The target was a response regulator from Xanthocytophaga, possibly a single domain of the protein.

Target sequence: MISIPTQQILLIEDNADYRWELACCLETSLSNCQIVTLSENEQALAWLSYAPIQPDLILWSVDMMLRDNFQQIVAIRNNSVCKYVPIVGLADYCNEEWILRCYRMGVKAYVVKPHSKGECLALERIIESFQPITTRPTYV

Starting minibinder sequence: MKKPKTKEEVKELFKQTAKEGMKAGVEPTEIYEEFLRRVGDPDSKELIEAVKLVYAMFLRFFMSD

In silico complex, binder last:
């Protein structure tokens, strides 16, 4: 079997109970991930700037991104170290205007926050599509 | 660690118990029952609240349709 590096995920969600529950579920259900949680938008750039290893994915509450008018995403995209880290938006519901705005800001997927086993499985499949791939240099 | 002393240790206990049970093909309800056996009787407000959060999370994400 292929050895896959541990997937590093940053979860940004201000609801303390939901943040704890979702992180616990994902760490339990995904075979090879670590989840770091943040409770405030303003923590994101600082954390990413000082992280020894960049996360493979950011899960970010859409209502929080809307609250600061996507300013933290703009700041991340202007940073040479972390500007390419993919962002998936987690939203309470679908809203056509907010979906379009998320995609224009470079959010890779817009996903309804899971509240059931089936919905969490759907999020897990999306997370797995961003897993790191181990590559070796080929000698020529 | 046999018995957790903090909210974070309760979470880690559930995660380990669930990963072991899923590898062994154990049903979700049996996973939760094993977690309860391992956690014992919570003896602080913090531990009681953590076990309630595990229960809520378990019902939401592990009990299936």
């Amino acid at each position: 079997m292929i050895s896959i590096p541990t997937q590093q995920i940053l979860l940004i969600e201000d609801n303390a109970d939901y943040r704890w529950e979702l992180a616990c579920c994902l760490e339990t259900s995904l075979s090879n991930c670590q989840i770091v949680t943040l409770s405030e938008n303003e923590q994101a750039l600082a954390w990413l700037s000082y992280a020894p290893i960049q996360p493979d994915l950011i899960l970010w509450s859409v209502d929080m991104m809307l609250r600061d008018n996507f300013q933290q995403i703009v700041a991340i995209r202007n940073n040479s170290v972390c500007k390419y880290v993919p962002i998936v938006g987690l939203a309470d519901y679908c809203n056509e205007e907010w979906i379009l705005r998320c995609y224009r800001m470079g959010v890779k997927a817009y996903v309804v926050k899971p509240h059931s086993k089936g919905e969490c499985l759907a999020l897990e499949r999306i997370i797995e599509s961003f897993q790191p791939i181990t590559t070796r240099p080929t000698y020529v | 660690m046999k018995k957790p002393k903090t909210k974070e240790e309760v979470k880690e206990l559930f995660k380990q118990t669930a990963k072991e049970g899923m590898k062994a093909g154990v049903e979700p309800t049996e996973i939760y029952e094993e977690f309860l056996r391992r956690v014992g009787d919570p003896d602080s407000k913090e531990l009681i609240e953590a076990v309630k959060l595990v229960y809520a999370m378990f019902l939401r994400f592990f009990m299936s349709d």

No measurements underlie this account; all structures and outcomes were predicted by computation.

What K15Q and D65N produced in the first candidate was weaker predicted binding. Lys15, on the binder's first helix, had packed against the target's Cys24 and Glu27 and formed a salt bridge with the latter, while the binder's terminal Asp65 had no steady contact. Glutamine cannot supply that charge, but the candidate had no reliable placement on the target, so neither change could be singled out.

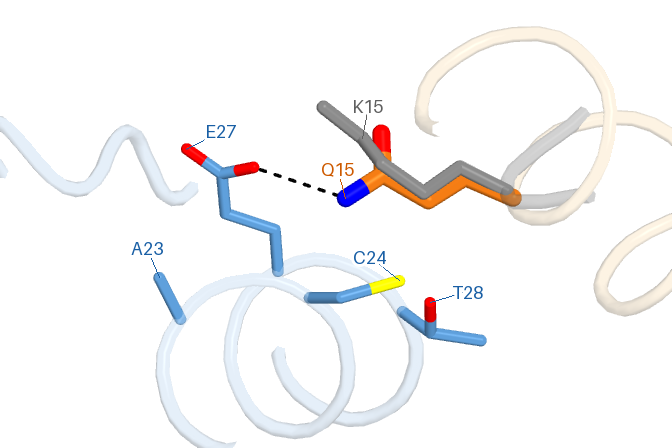
K15Q beside the target's Cys24 and Glu27, with the old side chain gray, the new one orange and target residues blue. In every panel, a dashed line is a polar contact in that particular model; the description keeps to bonds found in a majority of the models.

The K15L, A50G, V54F and F61Y mutant looked like a long step backward in predicted binding. On the binder's third helix, Val54 had rested against the target's Trp20, and Phe61 had nestled among target residues Glu21, Leu22, Cys25, Pro114, His115 and Cys120. Larger side chains may have crowded these sites, though no dependable complex emerged to show it.

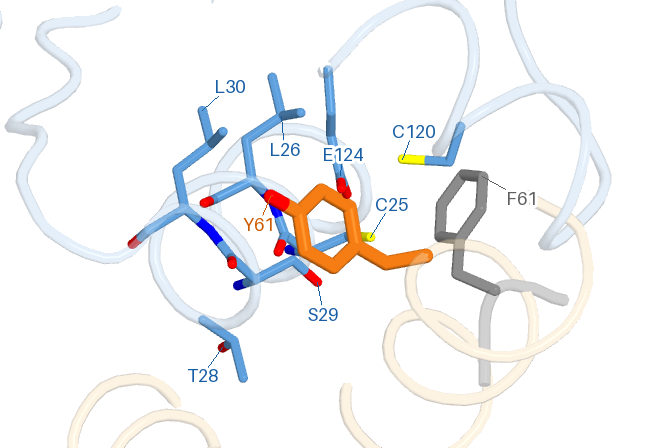
F61Y, superposed on the working design's pose, near the target's Cys25, Leu26 and Cys120.

With K7L and A18V, the modelled grip on the target loosened greatly. The binder's Lys7 had lain against the target's Trp20, and its Ala18 had only grazed the target's Thr28. Such modest contacts did not explain so large a loss.

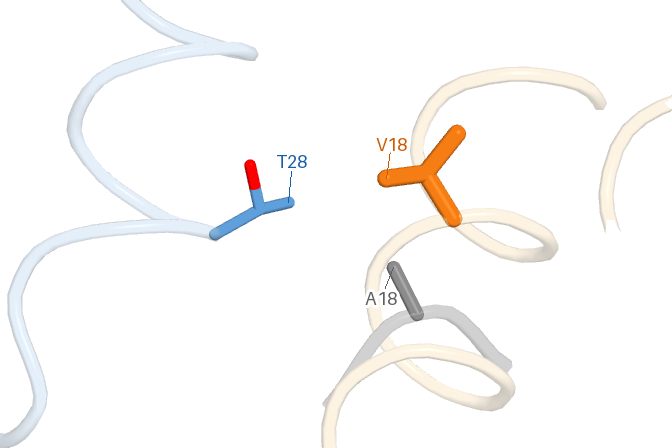
A18V beside the target's Thr28.

K15R, A18S, V54H and R60G rendered the binder far less sticky in the prediction. Arg60, on its third helix, had formed a salt bridge with the target's Glu21 and a hydrogen bond with His115, besides a backbone hydrogen bond with Lys117. Glycine removes the side chain and tends to destabilize helices, which may have contributed.

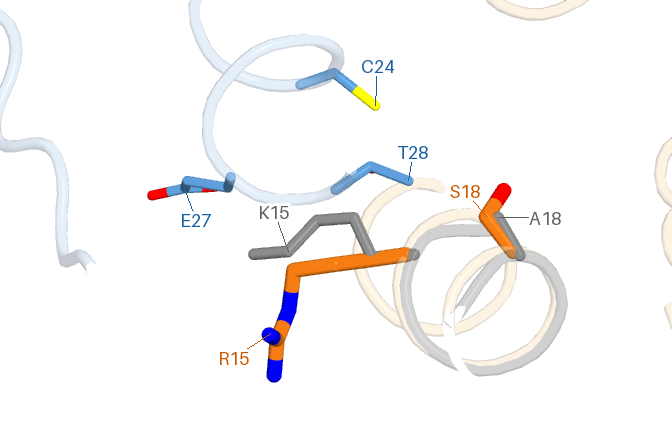
K15R and A18S, superposed on the working design's pose, near the target's Cys24, Glu27 and Thr28.

There was reason to expect that L53Y with F62E made binding much weaker. On the binder's third helix, Leu53 had packed against the target's Asp17 and Trp20, and Phe62 against Thr28. Glutamate might be unwelcome on this rather acidic target helix, but the candidate's position was too uncertain to separate the two effects.

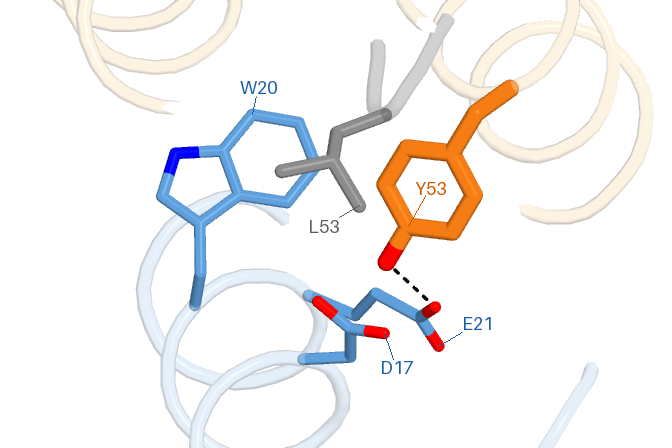
L53Y beside the target's Asp17, Trp20 and Glu21.

K11V, K15Y, K19R and R60L produced far weaker computed binding. The binder's Lys11 had leaned on the target's Trp20 and Cys24, and its Lys19 had hydrogen-bonded to the backbone of the target's Thr28. The candidate also gave up the charges that paired with target residues Glu27 and Glu21, a plausible cost.

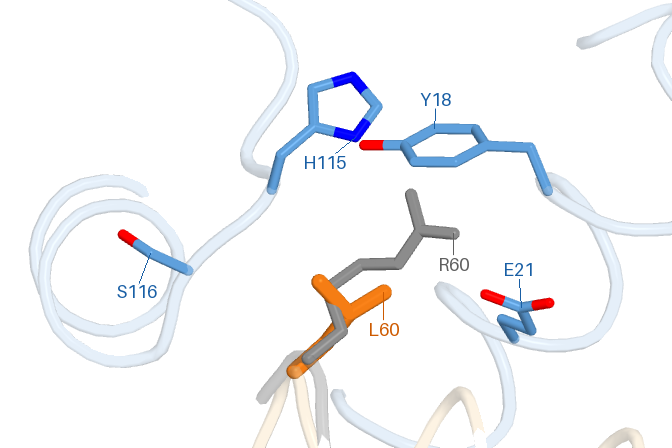
R60L, superposed on the working design's pose, near the target's Glu21 and His115.

The L53A and R60E mutant looked like a major setback in the model. Alanine offered less surface to the target's Trp20, and glutamate put a negative charge where arginine had paired with the target's Glu21. Lost packing and repulsion were both possible causes.

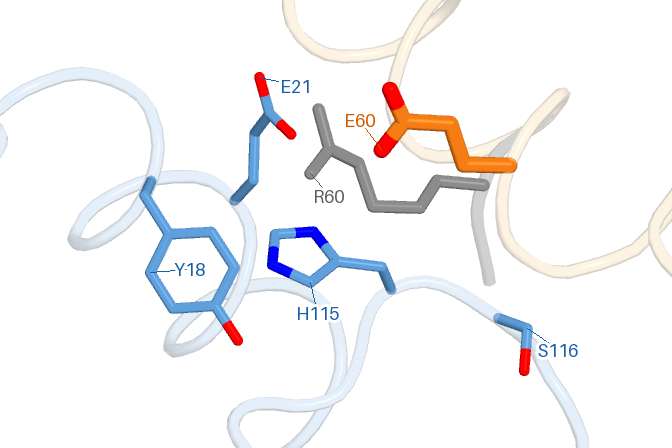
R60E, superposed on the working design's pose, near the target's Tyr18, Glu21 and His115.

The predicted grip of the K7N, K11A, K15A and A50V variant slackened sharply. The binder's lysines had laid their long side chains along the target's Trp20, Cys24 and Glu27. Shorter, neutral replacements probably sacrificed both reach and attraction to the acidic surface.

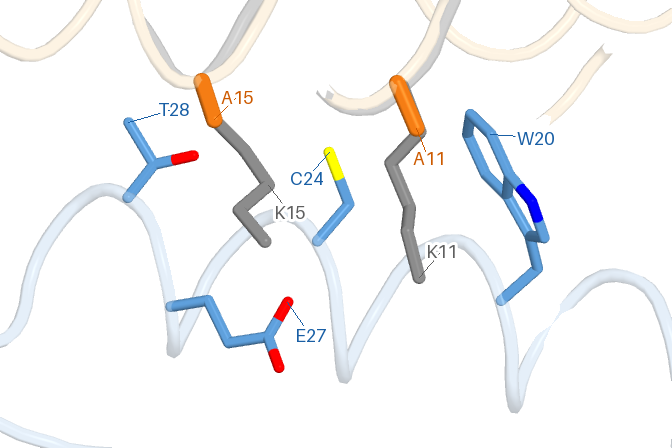
K15A and K11A, superposed on the working design's pose, near the target's Trp20, Cys24 and Glu27.

L53Y with F61K left the binder much less sticky, as modelled. The aromatic ring of its Phe61 had lain between the target's helix and the loop bearing Pro114 and His115. Burying a charged lysine there could be costly, although the tyrosine's share of the result was unknown.

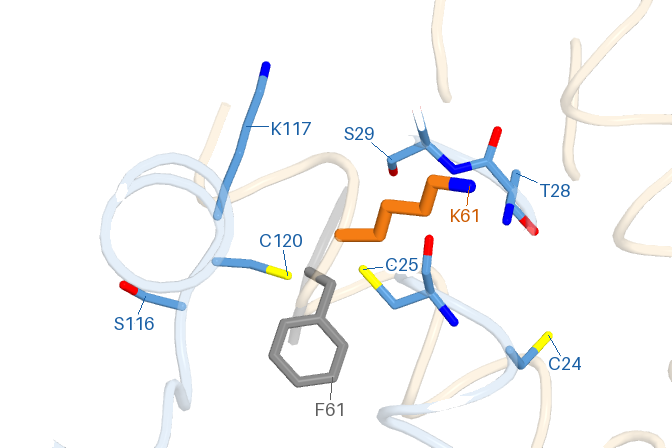
F61K, superposed on the working design's pose, near the target's Cys25, Lys117 and Cys120.

K11L and F62L were expected to weaken binding considerably. Leucine is hydrophobic, but it has neither the length of the binder's Lys11, beside the target's Trp20, nor the flat face of its Phe62, against Thr28. No trustworthy arrangement was found to show which mattered.

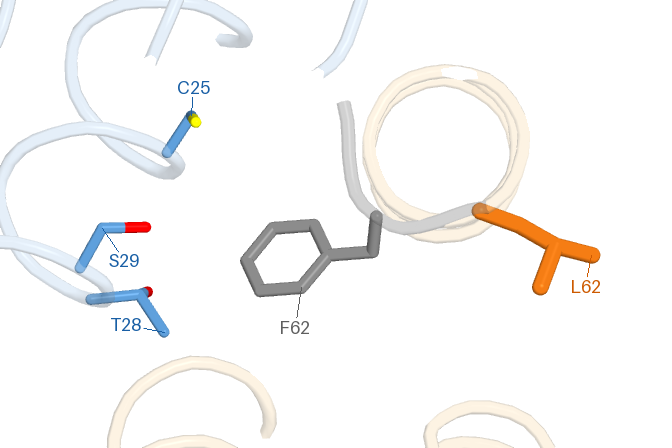
F62L, superposed on the working design's pose, near the target's Cys25, Thr28 and Ser29.

What K19L, V54I, A56I and F61I yielded was a steep fall in predicted affinity. Leucine could not reproduce Lys19's hydrogen bond to the target's Thr28 backbone. Branched isoleucines may also have fitted poorly in place of the binder's Phe61 and its Ala56, which had only brushed the target's Glu21.

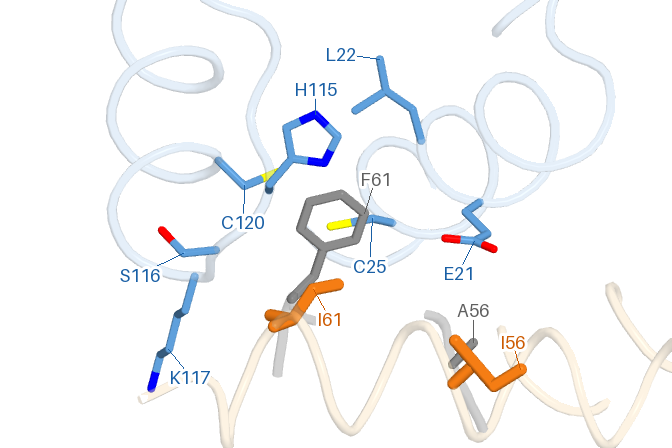
F61I and A56I, superposed on the working design's pose, near the target's Glu21, Cys25 and His115.

The K19S and A50R mutant appeared far poorer in the calculation. Serine was probably too short to reach the target's Thr28 as lysine had, and arginine added bulk where the binder's Ala50 had scarcely met the target's Trp20.

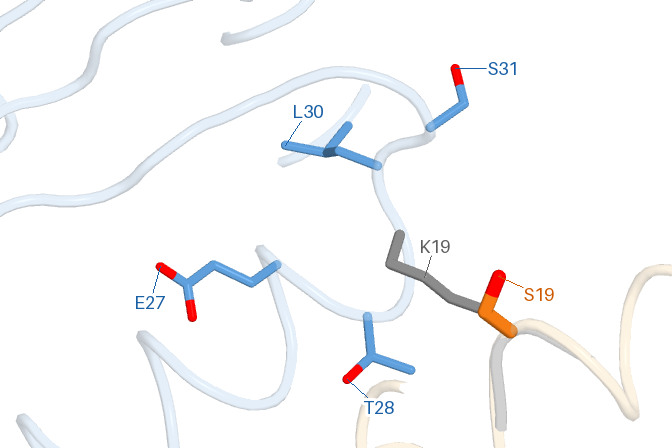
K19S, superposed on the working design's pose, near the target's Glu27 and Thr28.

K11V with S64A greatly loosened the computed hold on the target. Valine shortened the side chain facing the target's Trp20 and Cys24, while alanine removed the hydroxyl from the binder's Ser64, a loop residue that had touched the target's Lys117. No convincing complex was obtained, and the starting sequence remained the working design.

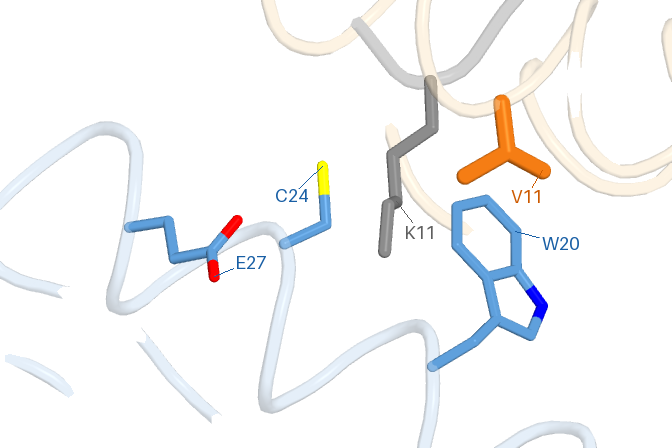
K11V beside the target's Trp20, Cys24 and Glu27.

K5E and L53Y made the binder far stickier in the prediction. Binder position 5, in a loop, had no steady contact before or after. Tyr53 kept leucine's packing against the target's Asp17 and Trp20, extended it to Glu21, and hydrogen-bonded to Glu21 and the backbone of Asp17. A ring with a polar tip plausibly suited this mixed aromatic and acidic patch. Elsewhere, the binder's Phe14 gained packing on the target's Trp20 as Val54 lost it, and Lys19 gained a salt bridge with the target's Glu27.

L53Y had earlier fared badly alongside F62E or F61K, which suggested that those partners were harmful, though tyrosine was never tested without a second change. K5E and L53Y were both carried into the working design.

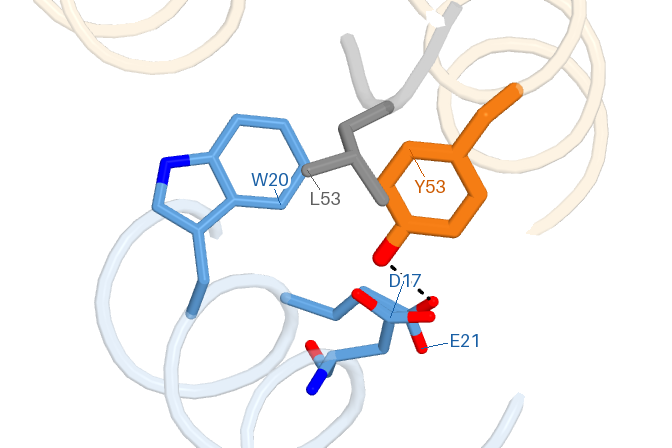
L53Y with the target's Asp17, Trp20 and Glu21.

There were grounds to expect much weaker binding from K11L, F14Y, A18V and Y53F. In the working design, Lys11 had formed a salt bridge with the target's Asp17, and Phe14 had packed on Trp20 and Cys24. The candidate removed that lysine's charge and Tyr53's hydrogen-bonding hydroxyl, either of which might explain its uncertain placement. It was set aside.

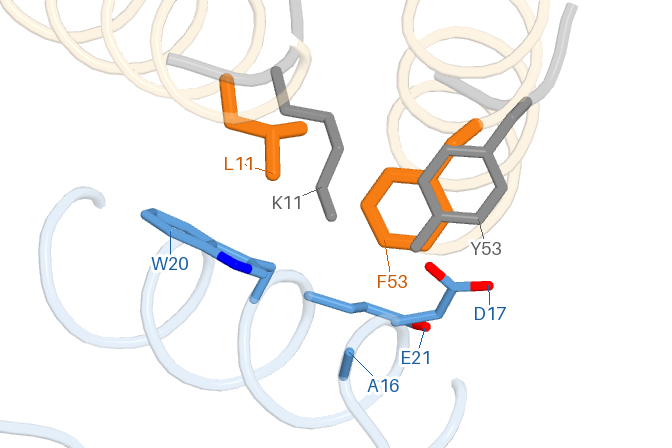
Y53F and K11L near the target's Asp17, Trp20 and Glu21.

K15Q, M22K, I31M and M63L produced tighter predicted binding. The binder's Gln15 still packed on the target's Cys24 and replaced the salt bridge to Glu27 with a hydrogen bond. Lys22, on the same helix, retained methionine's packing on the target's Thr28 and added a hydrogen bond to its backbone. Binder positions 31 and 63 made no steady contact in either form. Val54 regained its contact with the target's Trp20, while Lys19's salt bridge and Tyr53's bond to the target backbone disappeared.

Given the earlier loss with K15Q and D65N, glutamine seemed acceptable in this setting without clearly being the source of the gain. All four changes entered the working design.

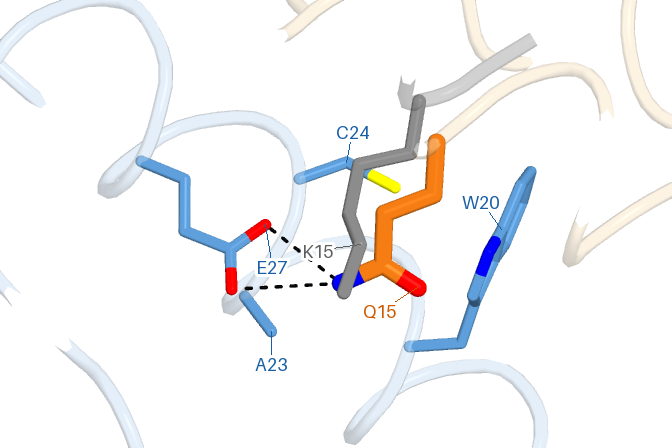
K15Q with the target's Trp20, Cys24 and Glu27.

The G21A and A56G mutant looked like an improvement in modelled binding. Neither binder position had a steady target contact before or after, so contacts did not explain it. Alanine may have steadied the first helix, although glycine would usually do the opposite to the third. Both changes were kept.

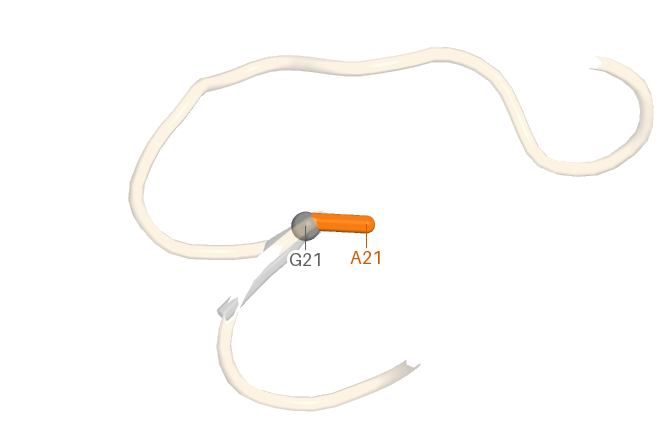
G21A, with no target residue close enough to be drawn.

This candidate was the best overall, with a confidently modelled interface and far better predicted binding than the start. It carried K5E, K15Q, G21A, M22K, I31M, L53Y, A56G and M63L.

Final sequence: MKKPETKEEVKELFQQTAKEAKKAGVEPTEMYEEFLRRVGDPDSKELIEAVKYVYGMFLRFFLSD

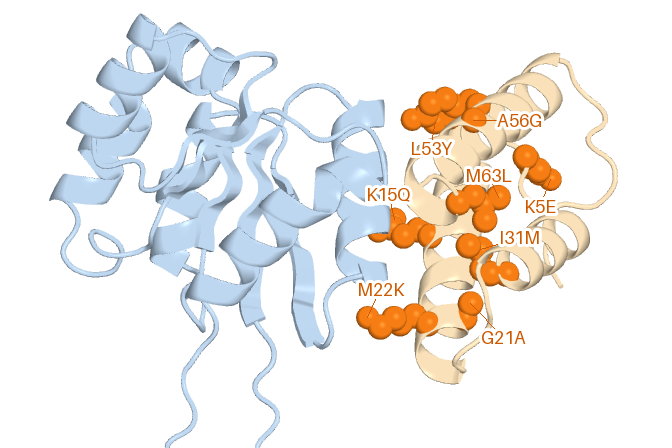
The final complex, with the target pale blue, the binder pale orange and side chains that differ from the start as orange spheres.

Overall, the predictions favored a binder that covered the target helix from Asp17 to Thr28 with hydrophobic packing bordered by polar partners. The target's Trp20 was met by the binder's Phe14, Tyr53, Val54 and Met57, with Tyr53 also hydrogen-bonding to the target's Glu21. Phe61 lay against the target's Cys25, Pro114, His115 and Cys120, and Phe62 against Cys24 and Thr28. Long basic side chains suited binder positions 7 and 11, opposite Asp17, and position 60, opposite Glu21. Gln15 donated a hydrogen bond to the target's Glu27, Lys19 packed against that residue, and Lys22 reached the target backbone at Thr28 and Leu30.

The predictions disfavored candidates that replaced Phe61 or Phe62, removed the charge at binder position 7, 11 or 60, or took the hydroxyl from Tyr53. Because every change was tested in combination, these preferences remained inferences rather than isolated effects.